# A nanobody against KhpA, swap by swap

KhpA is a bacterial RNA-binding protein. The site this nanobody covers is almost entirely helical, mixing aliphatic side chains with polar and charged ones.

Target sequence: MFKELVEQIAKAIADHPDKVQVTEVVGERTCVLELRVAPEDLGKIIGRQGRTARAIRTILSAAATKQGKRAVLEILE

Starting nanobody: QVQLQESGGGLVQAGGSLRLSCAGSGRMSGLVLMAWFRQAPGKEREFVSSISWSRGSTVYRDSVKGRFTIARDNAANAVYLQMNSLKPEDTAVYYCAAFFSGNDDAYWGQGTQVTVSS

In silico complex, binder last:
Amino acid sequence: MFKELVEQIAKAIADHPDKVQVTEVVGERTCVLELRVAPEDLGKIIGRQGRTARAIRTILSAAATKQGKRAVLEILE
Amino acid sequence: QVQLQESGGGLVQAGGSLRLSCAGSGRMSGLVLMAWFRQAPGKEREFVSSISWSRGSTVYRDSVKGRFTIARDNAANAVYLQMNSLKPEDTAVYYCAAFFSGNDDAYWGQGTQVTVSS
């Protein structure tokens, strides 16, 4: 679910949705979502003053609350 | 400023159906995704479904897959949640949310009550 949600949002923003890759690394209490995009899309994913990345993290956090886990988004180059 | 208004909630017997609507008004430019969340009494808010605005791709929580269908109407700035085969555990206040690029947070509606009796 978290992987699909991050993929959905990133593909909606990116000019190159076919290059969006999300890897889920599952720990006991933390799920890390590693997001890779085309280099030319990185600025769109982060957004001005990081606002878009923060908003993505807010949605992911809201989605994770019920499951007793913490979901963390890592945006990779 | 964006405003979201939900409607379509109510009381329904188990096995029944409801269709929720969420209409957005105000400045809708930059809309990336609309979603439904729900919150049962005494519980945390949980994700139900989302739809990307431009591409129409959908995500569902596992417990509603095959029973709920999210749809959008871009011209009306609206999303819908068709809820079929309802169960008592679906009882909650359902909230609409809109996510915009360039914003720090999502916009939320006031919620609509769904009650499923056994």
């Amino acid at each position: 679910m978290f992987k699909e949600l991050v993929e959905q949002i990133a593909k909606a923003i990116a000019d190159h949705p076919d290059k969006v890759q999300v890897t889920e690394v599952v720990g006991e209490r933390t799920c890390v979502l590693e997001l890779r995009v085309a280099p030319e899309d990185l600025g769109k994913i982060i957004g001005r003053q990081g606002r878009t990345a923060r908003a993505i993290r807010t949605i992911l956090s809201a989605a994770a609350t019920k499951q007793g886990k913490r979901a963390v988004l890592e945006i990779l180059e | 400023q964006v405003q979201l208004q939900e409607s379509g909630g109510g009381l329904v017997q188990a096995g029944g159906s409801l269709r929720l609507s969420c209409a957005g008004s105000g400045r809708m430019s930059g809309l990336v995704l609309m979603a439904w969340f729900r919150q049962a009494p005494g519980k945390e808010r949980e994700f139900v479904s989302s739809i990307s605005w431009s591409r129409g791709s959908t995500v569902y929580r596992d417990s509603v897959k095959g029973r709920f269908t999210i749809a959008r109407d871009n011209a009306a700035n609206a999303v819908y949640l068709q809820m079929n085969s309802l169960k008592p555990e679906d009882t909650a206040v359902y909230y609409c949310a809109a996510f915009f690029s360039g914003n720090d947070d999502a916009y939320w509606g006031q919620g609509t009550q769904v009650t499923v009796s056994s």

Numbering is sequential along each chain and follows no antibody scheme. Nothing here is measured in a laboratory, and both structures and binding effects are computed.

Initially, the nanobody's CDR1 lies against target Gln8, Ile9 and Ile13, while CDR2 hydrogen-bonds to Gln8. CDR3 reaches target Arg51, Thr52, Arg54 and Ile59, and the framework also makes contact. Each candidate alters the nanobody in the current lead, the best design so far.

## Leucine in place of Ser50

Leucine at CDR2 position 50 is predicted to destabilize the complex severely. Serine hydrogen-bonds to target Gln8, whereas the variant has no reliable placement. Leucine's bulk and lack of a hydroxyl probably suit this polar contact poorly.

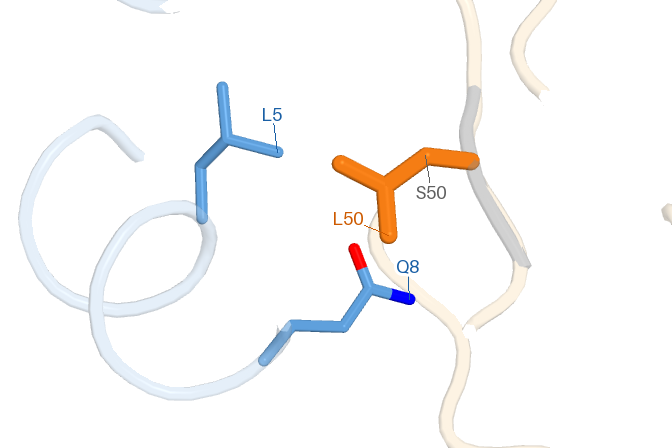
Leucine (orange) in place of Ser50 (gray), overlaid on the earlier pose, with target Leu5 and Gln8 (blue). Throughout, dashed lines are the polar contacts of just the one model drawn; the text counts only contacts that most of the models share.

## Proline in place of Ala106

With proline at CDR3 position 106, computed binding goes up, making this the current lead. Alanine has no consistent contact, but proline rests against target Thr58. Its ring may also steady the loop.

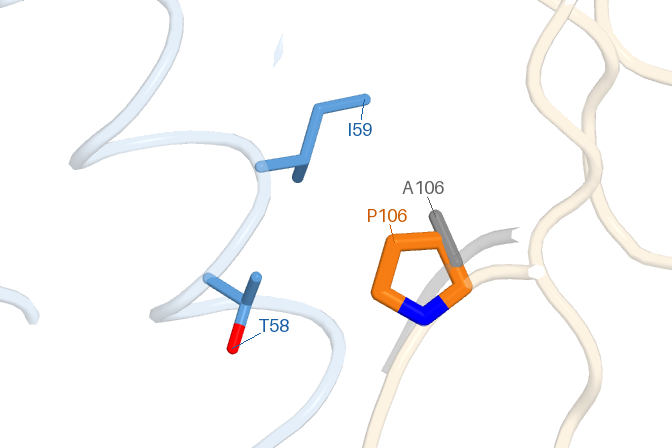
Proline in place of Ala106, with target Thr58 and Ile59.

## Lysine in place of Ser57

The predicted effect of lysine at CDR2 position 57 is strongly negative. Serine has a backbone hydrogen bond with target Gln8. The variant's binding geometry is uncertain, but a long side chain may disturb that close approach.

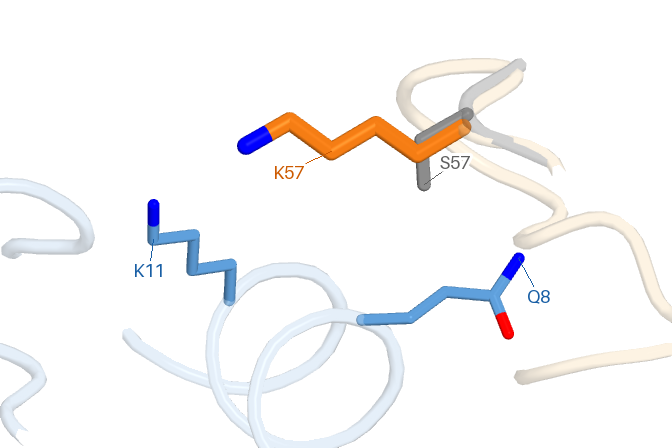
Lysine in place of Ser57, overlaid on the earlier pose, with target Gln8 and Lys11.

## Alanine in place of Val59

Computed binding goes down sharply with alanine at CDR2 position 59. Valine fits against target Glu4 and Gln8, and no dependable complex emerges without it. Alanine is probably too short to cover that surface.

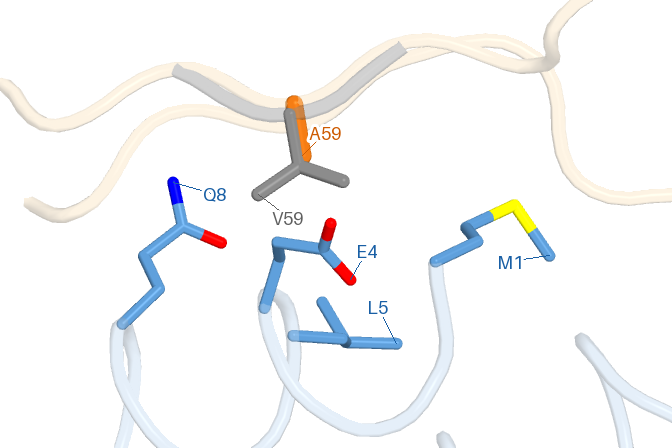
Alanine in place of Val59, overlaid on the earlier pose, with target Glu4 and Gln8.

## Valine in place of Leu33, tyrosine in place of Phe99

These swaps are predicted to destabilize the complex greatly. In the current lead, Leu33 meets target Gln8 and Ile9, and Phe99 meets target Ile59. Shortening one or adding a hydroxyl to the other could spoil nonpolar packing, but the pose is unreliable and neither swap is isolated.

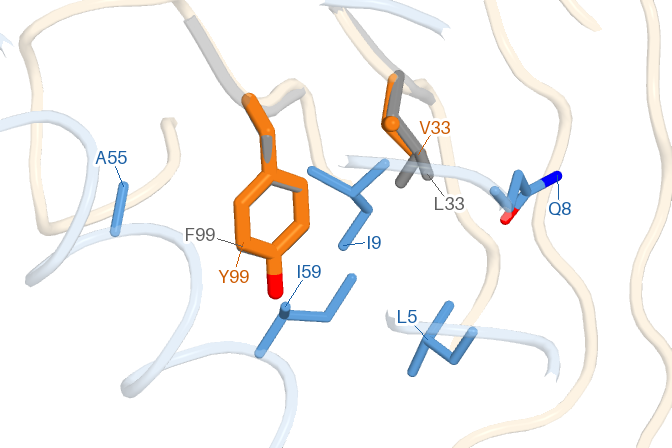
Valine and tyrosine in place of Leu33 and Phe99, overlaid on the earlier pose, with target Gln8, Ile9 and Ile59.

## Serine in place of Pro106

Serine at position 106 has a negative predicted effect, so proline stays. Packing against target Thr58 dwindles to a graze, suggesting that the ring's nonpolar surface matters. Nanobody Arg55 also loses its packing with target Lys11, although nanobody Lys43 no longer crowds the like-charged target Lys66.

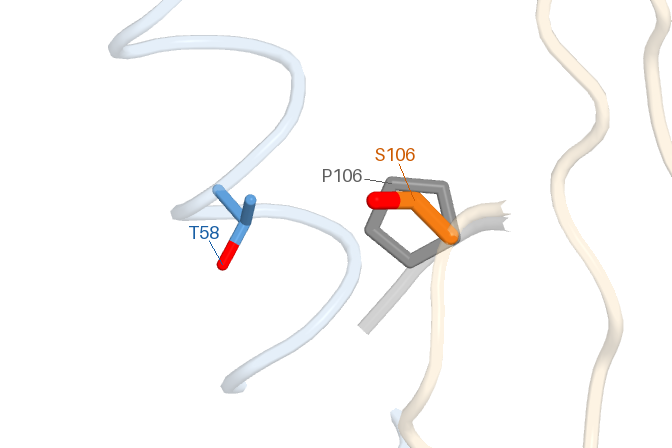
Serine in place of Pro106, with target Thr58.

## Glutamate in place of Gly102, asparagine in place of Asp105

Computed binding goes down steeply with this CDR3 pair, which cannot be placed with confidence. Gly102 has a backbone hydrogen bond with target Thr52, while Asp105 only brushes target Thr58. Losing glycine seems the likelier cause, though this candidate cannot separate them.

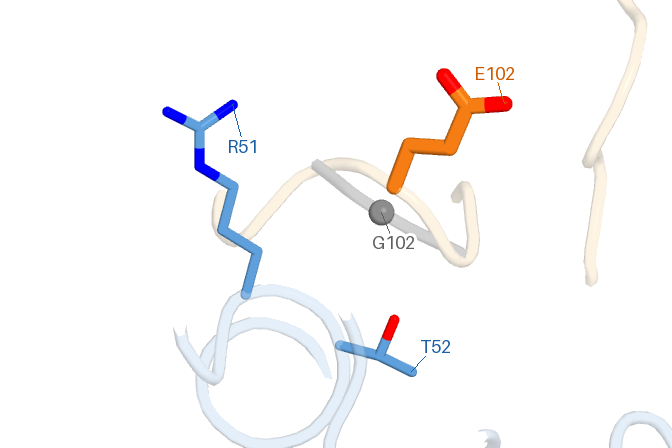
Glutamate in place of Gly102, overlaid on the earlier pose, with target Arg51 and Thr52.

## Glutamine in place of Gly102

Glutamine alone at position 102 has a strongly negative predicted effect. Even this neutral side chain leaves the pose unresolved, so the bond to target Thr52 may depend on glycine's small size or backbone freedom.

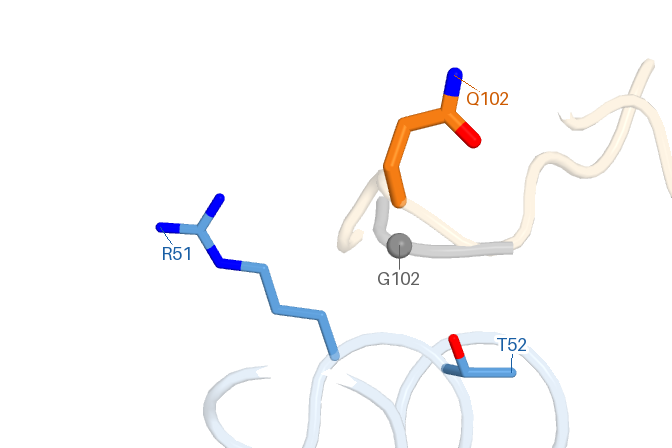
Glutamine in place of Gly102, overlaid on the earlier pose, with target Arg51 and Thr52.

## Glycine in place of Ser50, asparagine in place of Val59

This CDR2 pair is predicted to destabilize the complex severely, and no trustworthy pose results. It removes a hydroxyl beside target Gln8 and puts a polar amide where valine covers target Glu4 and Gln8. Either swap could be responsible.

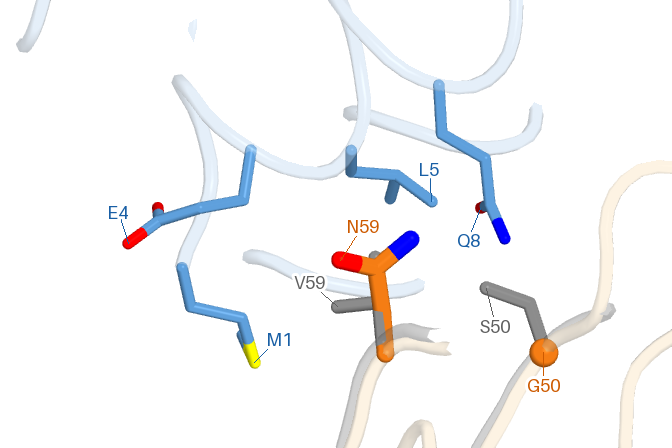
Glycine and asparagine in place of Ser50 and Val59, overlaid on the earlier pose, with target Glu4 and Gln8.

## Phenylalanine in place of Ile51, threonine in place of Asp105

These swaps leave computed binding about level and are not kept. Position 51 still only skims target Gln8, and threonine grazes target Ala55 and Thr58. New framework packing against target Ala62 and Ala63 brings no clear benefit.

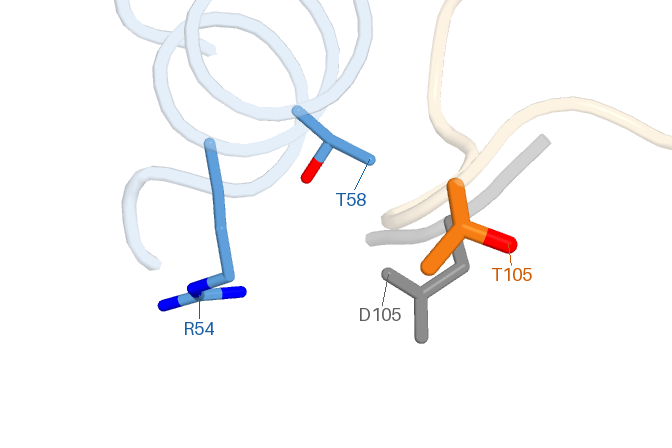
Threonine in place of Asp105, with target Arg54 and Thr58.

## Threonine in place of Ser101

The predicted effect of threonine at CDR3 position 101 is neutral, and serine stays. Both lightly touch target Thr52. Threonine also brushes target Ile13, apparently too faintly for its extra methyl to matter.

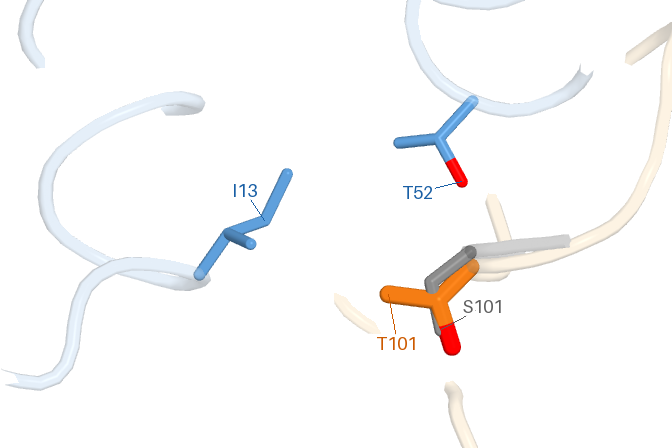
Threonine in place of Ser101, with target Ile13 and Thr52.

## Aspartate in place of Gly102

With aspartate at position 102, computed binding goes down sharply and the pose becomes doubtful. An acid might seem suited to the nearby target Arg51, but glycine's close backbone approach to target Thr52 probably matters more.

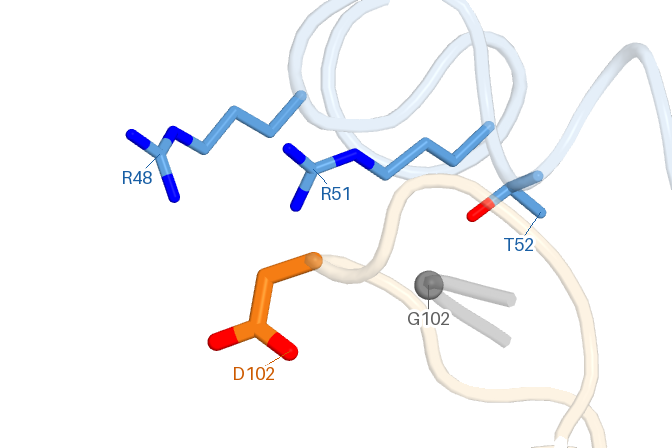
Aspartate in place of Gly102, with target Arg48, Arg51 and Thr52.

## Glutamate in place of Asn103, glycine in place of Asp105

The predicted effect of this CDR3 pair is positive, and both swaps join the current lead. Position 103 still grazes target Arg51, Thr52 and Ala55, while position 105 brushes target Ala55 as well as Thr58. Some packing is lost elsewhere, so the contacts do not explain the gain, and neither swap can take sole credit.

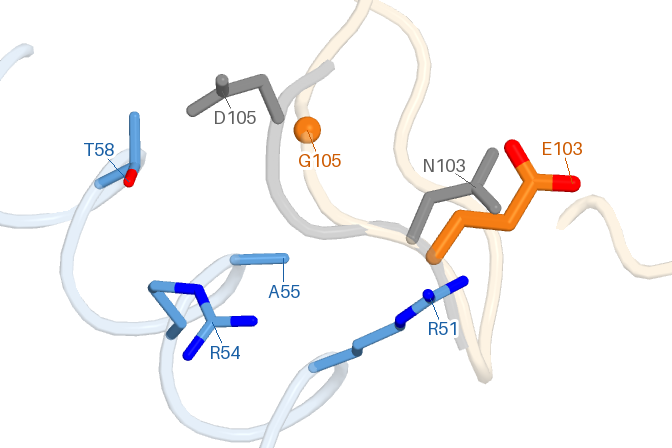
Glutamate and glycine in place of Asn103 and Asp105, with target Arg51, Arg54, Ala55 and Thr58.

## Aspartate in place of Thr58, asparagine in place of Asp104

Together these swaps are predicted to destabilize the complex. Nanobody position 58 stays in marginal contact with target Gln8, but the salt bridge from Asp104 to target Arg54 becomes a hydrogen bond. Lost charge pairing is a plausible cause, though it is not tested alone.

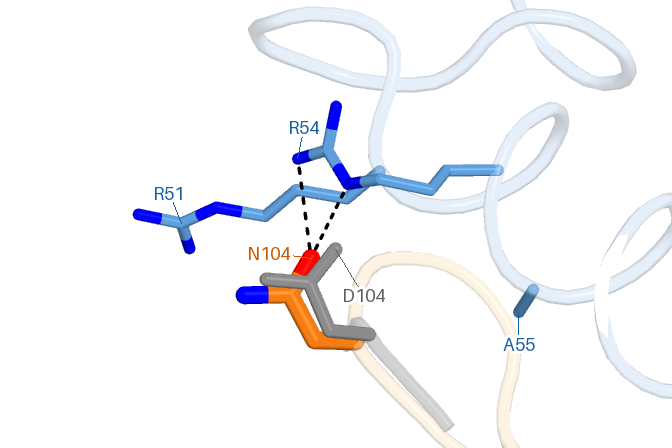
Asparagine in place of Asp104, with target Arg51, Arg54 and Ala55.

## Glutamate in place of Val59, tryptophan in place of Asp104

This pair has a strongly negative predicted effect and yields no credible pose. Glutamate may repel target Glu4, where valine packs, and tryptophan cannot form the salt bridge to target Arg54. Their separate costs are unknown.

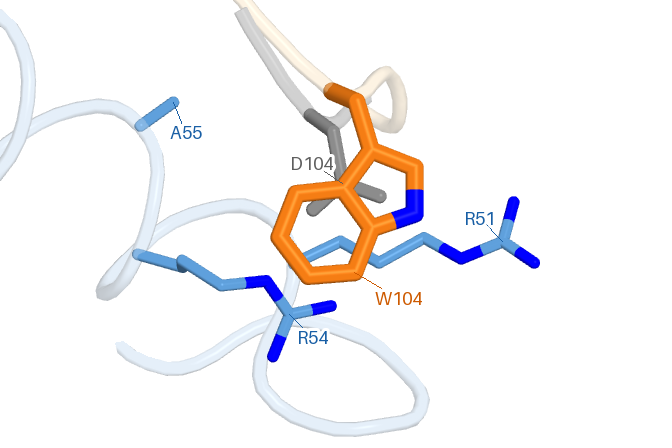
Tryptophan in place of Asp104, overlaid on the earlier pose, with target Arg51 and Arg54.

## Leucine in place of Arg55, glutamine in place of Ser57

Computed binding goes down greatly with these CDR2 swaps, and placement is uncertain. Arg55 only skims target Lys11, Ala12 and Pro17, whereas Ser57 has the backbone bond with target Gln8. As with lysine, length at position 57 is suspect, though the leucine may contribute.

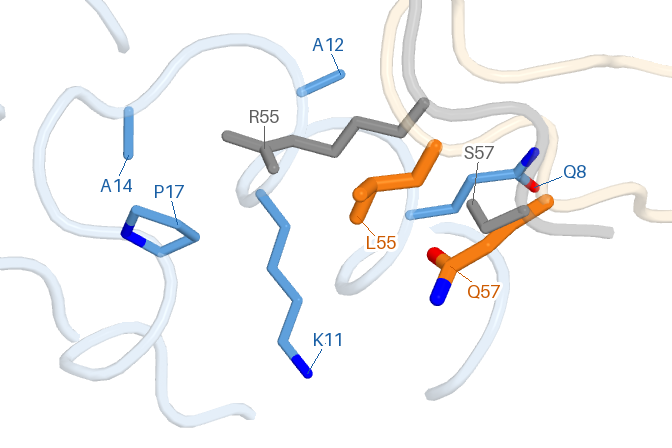
Leucine and glutamine in place of Arg55 and Ser57, with target Gln8, Lys11, Ala12 and Pro17.

## Leucine in place of Phe99

Leucine at CDR3 position 99 is predicted to stabilize the complex substantially, giving a new current lead. Phenylalanine presses against target Ile9, Ile13, Ala55, Ile56 and Ile59, of which leucine retains Ile9, Ala55 and Ile59. Meanwhile, nanobody Phe37, Glu44 and Arg55 gain packing against target Ile59, Thr65 and Lys11, respectively. The smaller side chain may fit this aliphatic patch better, letting the surrounding interface settle closer.

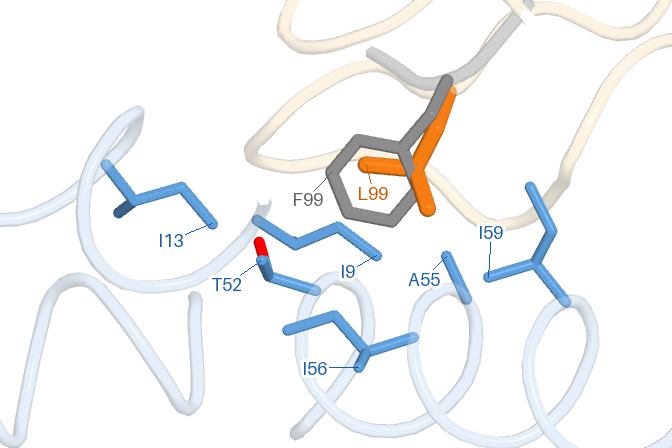
Leucine in place of Phe99, with target Ile9, Ile13, Ala55, Ile56 and Ile59.

## Arginine in place of Ser101

Computed binding is essentially unchanged with arginine at position 101, so the swap is dropped. Serine grazes target Thr52, while arginine hydrogen-bonds to the backbone of target Ala12. The cost of ordering a long side chain may offset that bond.

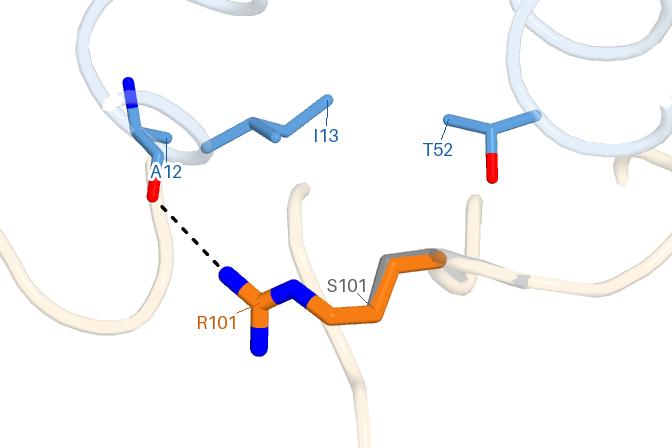
Arginine in place of Ser101, with target Ala12, Ile13 and Thr52.

## The final design and what KhpA wants

The best design carries Leu99, Glu103, Gly105 and Pro106, all in CDR3, and its predicted binding is far better than the starting nanobody's.

Final sequence: QVQLQESGGGLVQAGGSLRLSCAGSGRMSGLVLMAWFRQAPGKEREFVSSISWSRGSTVYRDSVKGRFTIARDNAANAVYLQMNSLKPEDTAVYYCAALFSGEDGPYWGQGTQVTVSS

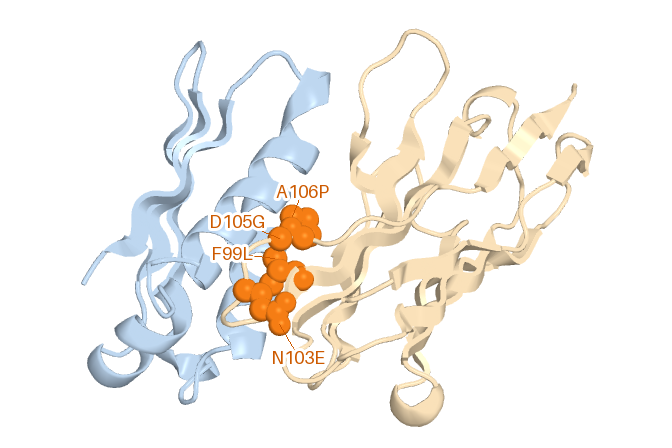
The final complex, with KhpA pale blue, the nanobody pale orange and side chains that differ from the start as orange spheres.

Around target Gln8, the predictions favor small, hydrogen-bonding serines at nanobody positions 50 and 57, with nonpolar Val59 alongside. On the aliphatic surface around target Ile9 and Ile59, they favor leucine over phenylalanine at position 99, with nanobody Leu33 and Phe37 also packing there. Elsewhere in CDR3, they favor Gly102 against target Thr52, acidic Asp104 opposite target Arg54, and Pro106 against target Thr58. Nanobody Glu103 and Gly105 are supported only as a pair, and position 101 tolerates both alternatives tried.

The predictions argue against adding a side chain at position 102, enlarging Ser50 or Ser57, or shrinking Val59. With less certainty, because the evidence comes from paired swaps, they also discourage polar groups at positions 59 and 99, shortening Leu33, and removing the charge of Asp104.